# Antibody Fv variants against a Roadblock/LAMTOR2 domain protein

The target was the Roadblock/LAMTOR2 domain-containing protein from Methanomicrobia.

Target sequence: MSEKECNLSLDELLKFDGVMAAGIFSPDGKLVEYKSKTEMPKVMAVMTAKFCGAVNMMFDALASAYTELYKMNWVPQNNWMYSGGDWIVMISGTRGVFVEKSKADIEKILKGLGMC

Starting Fv, with heavy (H:) and light (L:) chains each numbered sequentially: VH: QVQLVESGGGVVRPGRSLRLSCAASGFYFFERGMNWVRQAPGKGLEWVAYISNSGFRKYYRDSVKGRFTISRDDSKNTLYLQMNSLRTEDTAVYYCARVKNVRVSILSVFQVMDVWGLGTTVTVSS VL: DIVMTQSPLSLSVTPGEPASISCRSSQSVQSPGGNNLLDWYLQKPGHSPQLLIYLASNRFSGVPDRFSGSGSGTEYTLKISRVEAEDVGVYYCMQSYHASLTFGQGTKLEIK

Backbone model:
Amino acid sequence: MSEKECNLSLDELLKFDGVMAAGIFSPDGKLVEYKSKTEMPKVMAVMTAKFCGAVNMMFDALASAYTELYKMNWVPQNNWMYSGGDWIVMISGTRGVFVEKSKADIEKILKGLGMC
Amino acid sequence: QVQLVESGGGVVRPGRSLRLSCAASGFYFFERGMNWVRQAPGKGLEWVAYISNSGFRKYYRDSVKGRFTISRDDSKNTLYLQMNSLRTEDTAVYYCARVKNVRVSILSVFQVMDVWGLGTTVTVSS
Amino acid sequence: DIVMTQSPLSLSVTPGEPASISCRSSQSVQSPGGNNLLDWYLQKPGHSPQLLIYLASNRFSGVPDRFSGSGSGTEYTLKISRVEAEDVGVYYCMQSYHASLTFGQGTKLEIK
């Protein structure tokens, strides 16, 4: 897959049909950057980043447990999505989008987030 | 652009402590796991410790467990190695190395060390 | 710990001729999915190490196509089809099958 379709900028992610917001958060859930097509309150972006960081941290804890218990080298991918109502929150690593379910091209968006 | 620079090496007697630093620039430090790898004079490479991007996952080679602590401060873009109870066999050049995730399929991601620092020398002698 | 054994430990090659370096692991470093968790690094004289080959056979970005890797399970090989002066240094294999990473002893490549 070409790098032009992978690890896209926030502006490029917003060009996908149905994507209404895109963001970057730190592993501890701090909002680093976000952009949206519509006015999105900063409080909502900050809260969303906190939640995403917490979910990733739980996966890191599970990865540590698997590695220590079975000597496996469990490398967490932190690729997930959460679907509710008409919307999906899609995450790859420390990057994510908020996308309208009926318009989402899941595979292209995941690749654009960095799942490549 | 992408750069890792180690510091904090020196000459110390056995039983003493040193703290190594690795200053990172040119990339989002918080996104990357990191390793310390050492090389004794005239010898090969030896992995020492790993820390994940979140700082939650830390692994050590057996010979340094309980003596060395890997840590990171993402606000300063800096990786650390606290080395306590140093022994003569800890004498080496210490490198920090950045982890890159390489994906081979939708479910399969592995890790490599894509960028290495310049190294800092630690000498433990009586 | 998984012990990685390289052979030869030293290699002297005429420019333009091939070189081959072997790496054997004390247990399989192949995942159940068939991925070979074996990387090759080069340390040129006076420099820090650099990644050459990952997952046994994939060339890292910027690595010339004269370098190739192969193998599976416990047996791995790095080949240089036509050795150049810039290839001088010490070559290390490394396994990442376990979280406790281990390197081979190194193979010093010199020009005759």
């Amino acid at each position: 897959m070409s790098e032009k379709e992978c690890n896209l900028s926030l502006d490029e992610l917003l060009k996908f049909d149905g994507v209404m917001a895109a963001g970057i958060f730190s592993p501890d859930g701090k909002l680093v950057e976000y952009k949206s097509k519509t006015e999105m309150p900063k409080v909502m972006a900050v809260m969303t980043a906190k939640f995403c960081g917490a979910v990733n941290m739980m996966f890191d804890a599970l990865a540590s447990a698997y590695t220590e218990l079975y000597k496996m080298n469990w490398v967490p991918q932190n690729n997930w999505m959460y679907s509710g109502g008409d919307w999906i929150v899609m995450i790859s690593g420390t990057r994510g989008v908020f996308v309208e379910k009926s318009k989402a091209d899941i595979e292209k968006i995941l690749k654009g987030l960095g799942m490549c | 652009q992408v750069q890792l620079v180690e510091s904090g090496g020196g000459v110390v007697r056995p039983g003493r402590s040193l703290r190594l630093s690795c200053a990172a620039s040119g990339f989002y430090f918080f996104e990357r796991g990191m390793n310390w790898v050492r090389q004794a004079p005239g010898k090969g490479l030896e992995w020492v410790a790993y820390i994940s991007n979140s700082g939650f996952r830390k692994y050590y080679r057996d010979s340094v467990k309980g003596r060395f602590t890997i840590s990171r401060d993402d606000s300063k873009n800096t990786l650390y190695l606290q080395m306590n109870s140093l022994r003569t066999e800890d004498t080496a050049v210490y490198y920090c190395a950045r982890v890159k995730n390489v994906r081979v399929s939708i479910l399969s991601v592995f890790q490599v060390m894509d960028v290495w620092g310049l190294g800092t020398t630690v000498t433990v002698s009586s | 710990d998984i012990v990685m054994t390289q052979s030869p430990l030293s290699l002297s090659v005429t420019p333009g001729e091939p070189a081959s370096i072997s790496c054997r692991s004390s247990q399989s470093v192949q995942s159940p999915g068939g991925n070979n968790l074996l990387d090759w690094y080069l340390q040129k004289p006076g420099h820090s190490p650099q990644l050459l080959i990952y997952l046994a056979s994939n060339r890292f970005s910027g690595v010339p196509d004269r370098f190739s890797g192969s193998g599976s399970g416990t047996e791995y090989t790095l080949k240089i089809s036509r050795v150049e002066a810039e290839d001088v240094g010490v070559y290390y294999c490394m396994q990442s099958y376990h979280a406790s990473l281990t390197f081979g002893q190194g193979t010093k490549l010199e020009i005759k």

All structures and binding effects described here were predicted by computation, and none was measured.

## The heavy-chain loops and CDR-L2

The first variant, H:N53P/H:S108E, changed a CDR-H2 asparagine that grazed target P27 and a CDR-H3 serine that grazed target Q77. The pair was predicted to be harmless but no improvement, and was not kept. The new residues stayed just as peripheral, which may explain the tolerance. Elsewhere, H:R57 gained a salt bridge to target D60.

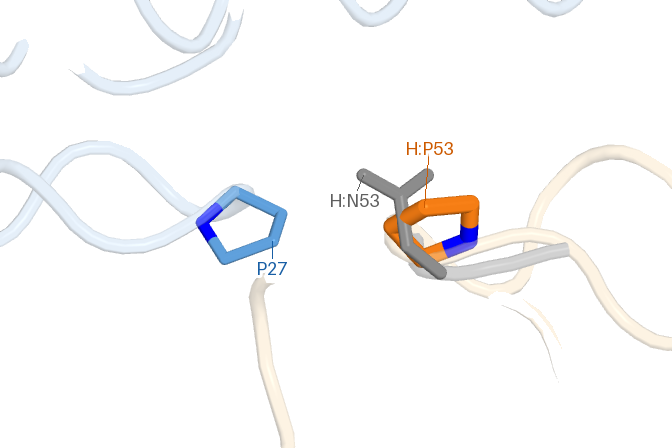
H:N53P beside target P27, with the old side chain in gray, the new one in orange and the target in blue. Dashes in these pictures mark polar contacts in a single prediction; the text goes by what most predictions agree on, which may be fewer bonds.

H:R57H/H:L107P replaced a CDR-H2 arginine that lay against target A63 and P76, and a CDR-H3 leucine whose backbone hydrogen-bonded to target Q77. This variant was a poorer predicted binder than the starting design. It could not be placed reliably on the target, so its contacts were unknown. Histidine has less reach than arginine, and proline restricts the backbone and lacks an amide hydrogen, so either change could have been responsible.

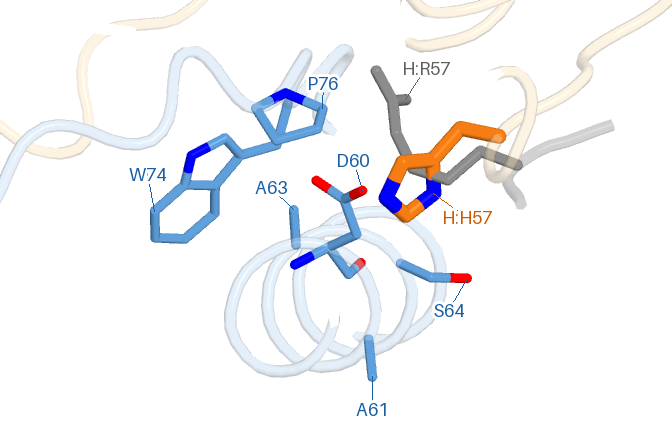
H:R57H with target D60, A61, A63, S64, W74 and P76.

In CDR-L2, L:S61Y changed a serine that made no lasting contact with the target. The calculation was indifferent, and the starting design stayed. The tyrosine also found no steady partner, probably because the position lay too far from the target.

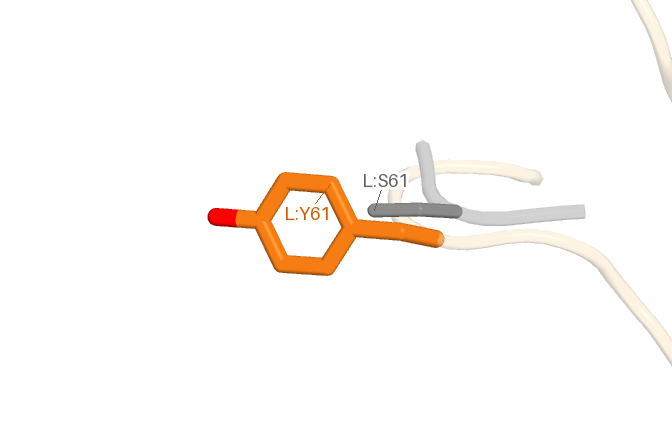
L:S61Y, with no target residue near enough to draw.

H:Y59T exchanged the CDR-H2 tyrosine resting on target T67 for threonine. The change was predicted to be harmful and was dropped. No dependable bound structure emerged, but a short, branched side chain plausibly could not span the gap that the ring had filled.

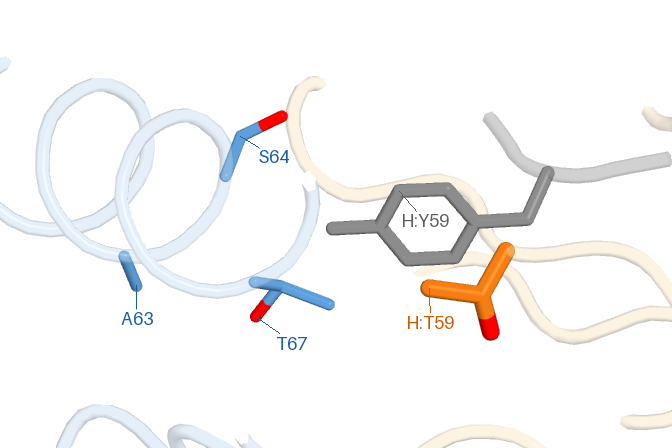
H:Y59T with target A63, S64 and T67.

## The light chain and the target's K71–N73 loop

L:H98Q altered a CDR-L3 histidine that only brushed target K71 and N73. The calculation favored it, and it became the best design so far. Glutamine touched the same residues just as lightly, but L:P32 and L:Y97 now packed against target M72, while L:S96 lost its backbone hydrogen bond to target N73. The benefit may have come from the light-chain loops settling around the hydrophobic methionine.

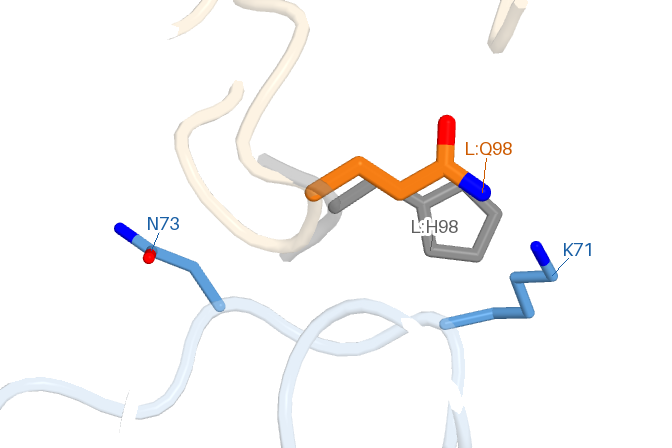
L:H98Q with target K71 and N73.

L:S61Y was then tried with L:Q98 in place, where the serine still had no steady target contact. The variant was neither a better nor a poorer predicted binder, and was not kept. The tyrosine again stayed out of the interface, and a new contact between H:F56 and target M57 brought no evident advantage.

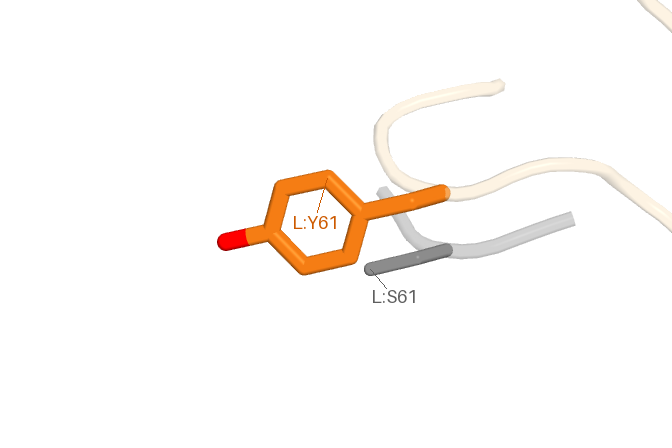
L:S61Y in CDR-L2, with no target residue within drawing distance.

## CDR-H3, CDR-H1 and the light-chain edge

H:R103Y/L:S61Y combined the same change at the noncontacting serine with one in CDR-H3, where the arginine hydrogen-bonded to target Q77 and lay against target M115 and C116. The result was a better predicted binder, and both changes were carried forward. H:Y103 packed against target Q77, M115 and C116 without that hydrogen bond, and L:Y61 remained unengaged. Elsewhere, H:E31 gained a salt bridge to target R95, H:I106 reached target L110, and H:V109 reached target V75.

Since L:S61Y alone had made no difference on this background, H:R103Y probably supplied the gain. An aromatic ring may suit the target's sulfur-containing side chains better than a charged group does.

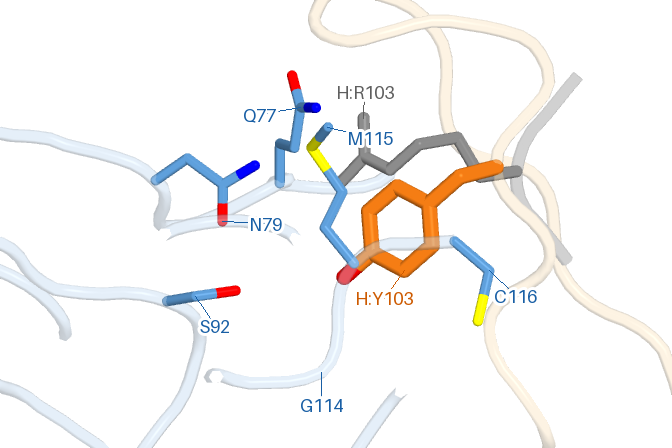
H:R103Y with target Q77, N79, S92, G114, M115 and C116.

In CDR-H1, H:F30S replaced a phenylalanine nestled among target I24, S26, P27, V32 and T94. It was disfavored by the calculation, so phenylalanine stayed. Serine held on to target P27 alone, and H:E31 lost a hydrogen bond to target T94. A small polar side chain apparently left this largely nonpolar patch uncovered.

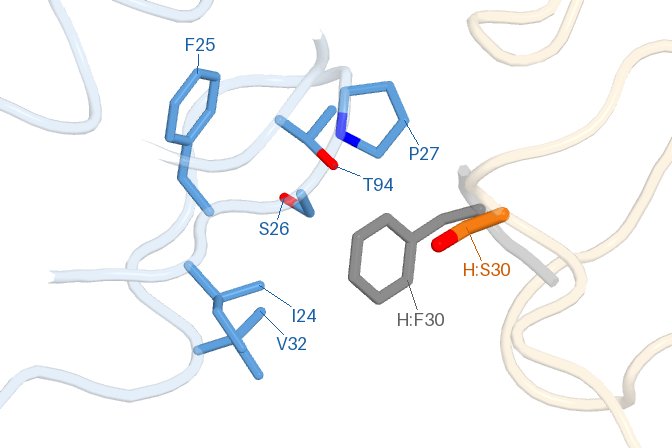
H:F30S with target I24, F25, S26, P27, V32 and T94.

H:L107F/H:Q111E changed the CDR-H3 leucine, which by now only skimmed target Q77, and a glutamine that leaned on target V75. Together the changes were predicted to be helpful, and the variant became the best design so far. H:F107 packed against target Q77 and hydrogen-bonded to it through the backbone, H:E111 kept the contact with target V75, and H:I106 gained a backbone hydrogen bond to target N79. The ring may have seated the loop more closely, but neither change was tested alone.

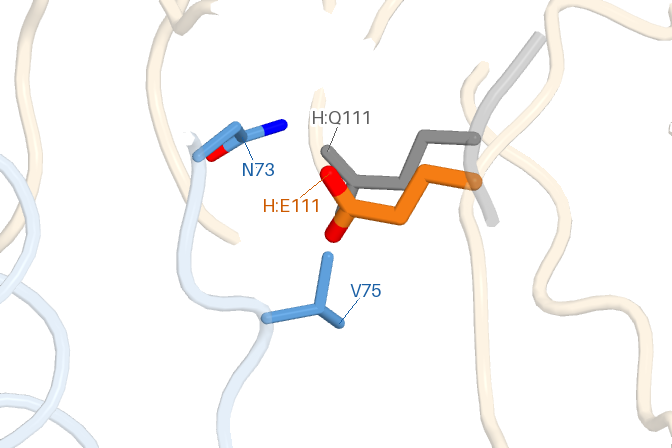
H:Q111E with target N73 and V75.

L:S31T added a methyl group to a CDR-L1 serine at the fringe of target M72. This gave a poorer predicted binder and was set aside. Threonine packed against target M72, but neighboring L:P32 no longer did, suggesting that the new contact displaced a more useful one.

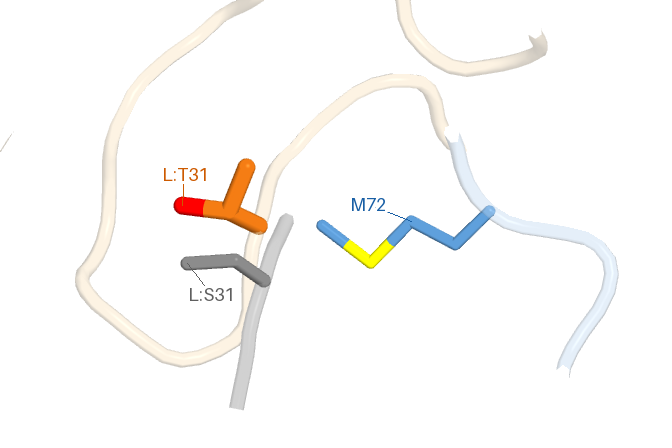
L:S31T with target M72.

H:I106V/H:F107T changed adjacent CDR-H3 residues. The isoleucine sat against target L110 and M115 with its backbone bonded to target N79, while the phenylalanine met target Q77 through packing and a backbone hydrogen bond. The calculation disfavored the pair, and neither was kept. Valine preserved the isoleucine's contacts, whereas threonine hardly reached target Q77. That pointed toward H:F107T as the cause, although the smaller valine could also have contributed.

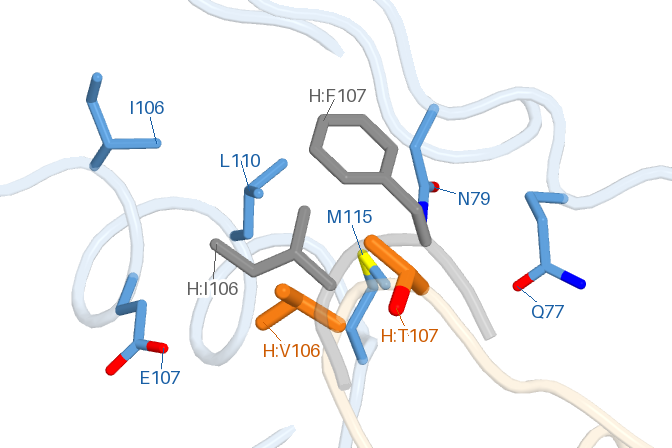
H:I106V/H:F107T with target Q77, N79, L110 and M115.

H:V104S put serine in place of a CDR-H3 valine that had no persistent target contact. The change was predicted to be helpful and joined the best design so far. Serine did not engage the target either, though H:R57 gained packing against target A63. The contacts did not readily explain the result; an effect on loop shape or solvent exposure was possible.

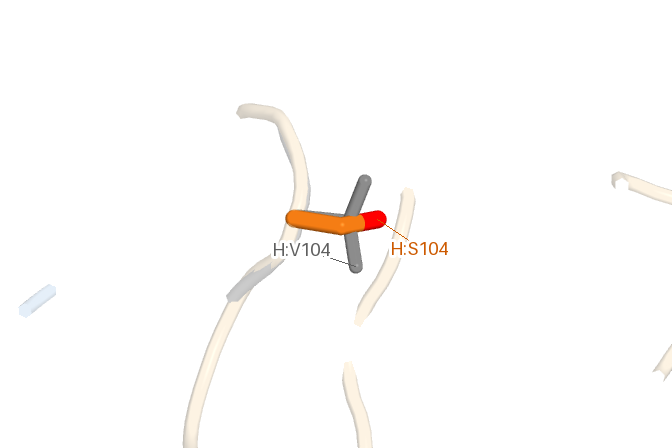
H:V104S, with no target residue close enough to show.

## CDR-H2 and CDR-H1 near target D60 and P27

H:R57H, this time alone, replaced the arginine that formed a salt bridge with target D60 and ran along target A63, S64 and P76. The variant was a far poorer predicted binder and was rejected. Histidine retained the packing but lost the salt bridge. H:S54 also left target M57, and H:N101 and H:Y103 lost their hydrogen bonds to target N78. New contacts from H:F30 to target T94 and from the L:S96 backbone to target N73 did not compensate. The likely reason was that a shorter, mostly neutral histidine could not pair with the aspartate on the target helix.

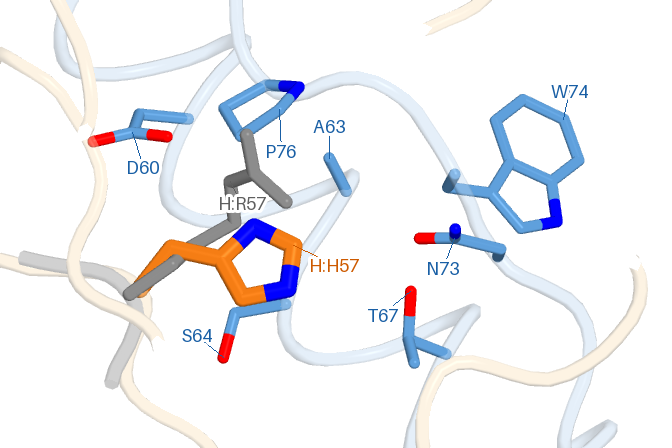
H:R57H with target D60, A63, S64, T67, N73, W74 and P76.

H:F30L/H:Y59N replaced the phenylalanine covering target I24, S26, P27 and V32 and the tyrosine on target T67. The combination was predicted to be harmful and was not adopted. Leucine reached only target S26 and P27, and asparagine made no stable contact. H:N53 and H:S54 picked up target P27, H:R57 traded packing on target A63 for a hydrogen bond to the backbone of target W74, and H:N101 lost its bond to target N78. The cost could not be divided between the changes, but it agreed with the earlier single changes in suggesting that each site preferred a large ring.

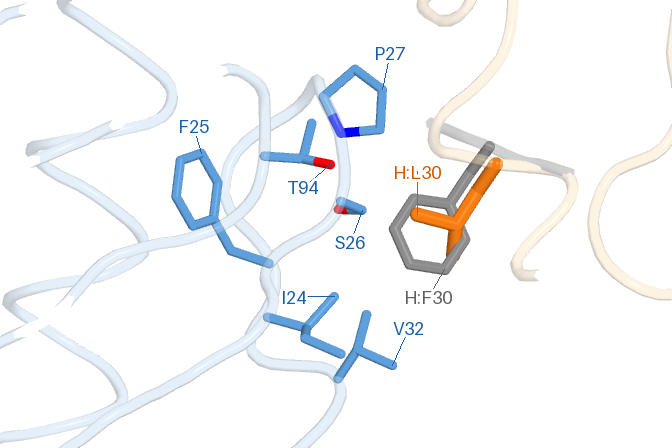
H:F30L with target I24, F25, S26, P27, V32 and T94.

## The whole interface

The best design overall carried H:R103Y/H:V104S/H:L107F/H:Q111E/L:S61Y/L:H98Q. It was a far better predicted binder than the start, and its interface was modelled with confidence.

Final sequence: VH: QVQLVESGGGVVRPGRSLRLSCAASGFYFFERGMNWVRQAPGKGLEWVAYISNSGFRKYYRDSVKGRFTISRDDSKNTLYLQMNSLRTEDTAVYYCARVKNVYSSIFSVFEVMDVWGLGTTVTVSS VL: DIVMTQSPLSLSVTPGEPASISCRSSQSVQSPGGNNLLDWYLQKPGHSPQLLIYLASNRFYGVPDRFSGSGSGTEYTLKISRVEAEDVGVYYCMQSYQASLTFGQGTKLEIK

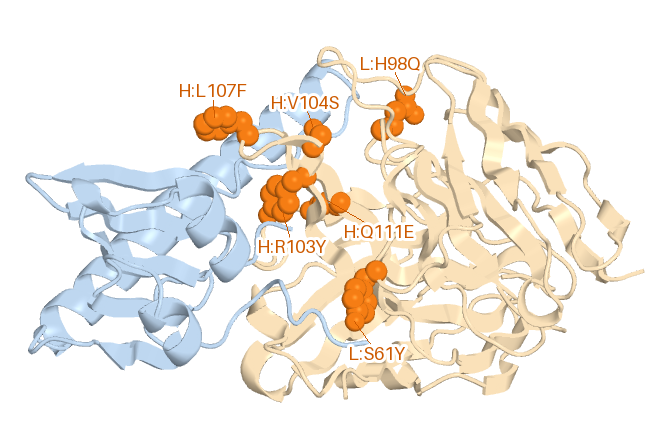
The whole final complex, with the target in pale blue, the binder in pale orange and side chains that differ from the start as orange spheres.

The predictions most clearly favored a long, positively charged side chain at H:R57, paired with target D60. They also favored aromatic rings at H:F30 over target I24, P27 and V32, at H:Y59 against target T67, and probably at H:Y103 against target M115 and C116. H:S54 and H:F56 on the target helix, and the salt bridges from H:E31 to target R95 and H:K100 to target E3, supported the final model but were never varied.

In CDR-H3, the favored design kept hydrophobic H:I106 against target L110 and M115, with a small polar residue at H:S104. H:F107 and H:E111 were favored only as a pair, and H:F107 was not among the final model's main contacts. On the light chain, the calculation preferred neutral, polar L:Q98, with L:P32 and L:Y97 against target M72, while L:Y61 appeared dispensable.

The predictions argued against giving up the salt bridge to target D60, shrinking the rings at H:F30 or H:Y59, trimming H:I106 and H:F107 together, or placing a branched threonine at L:S31 beside target M72.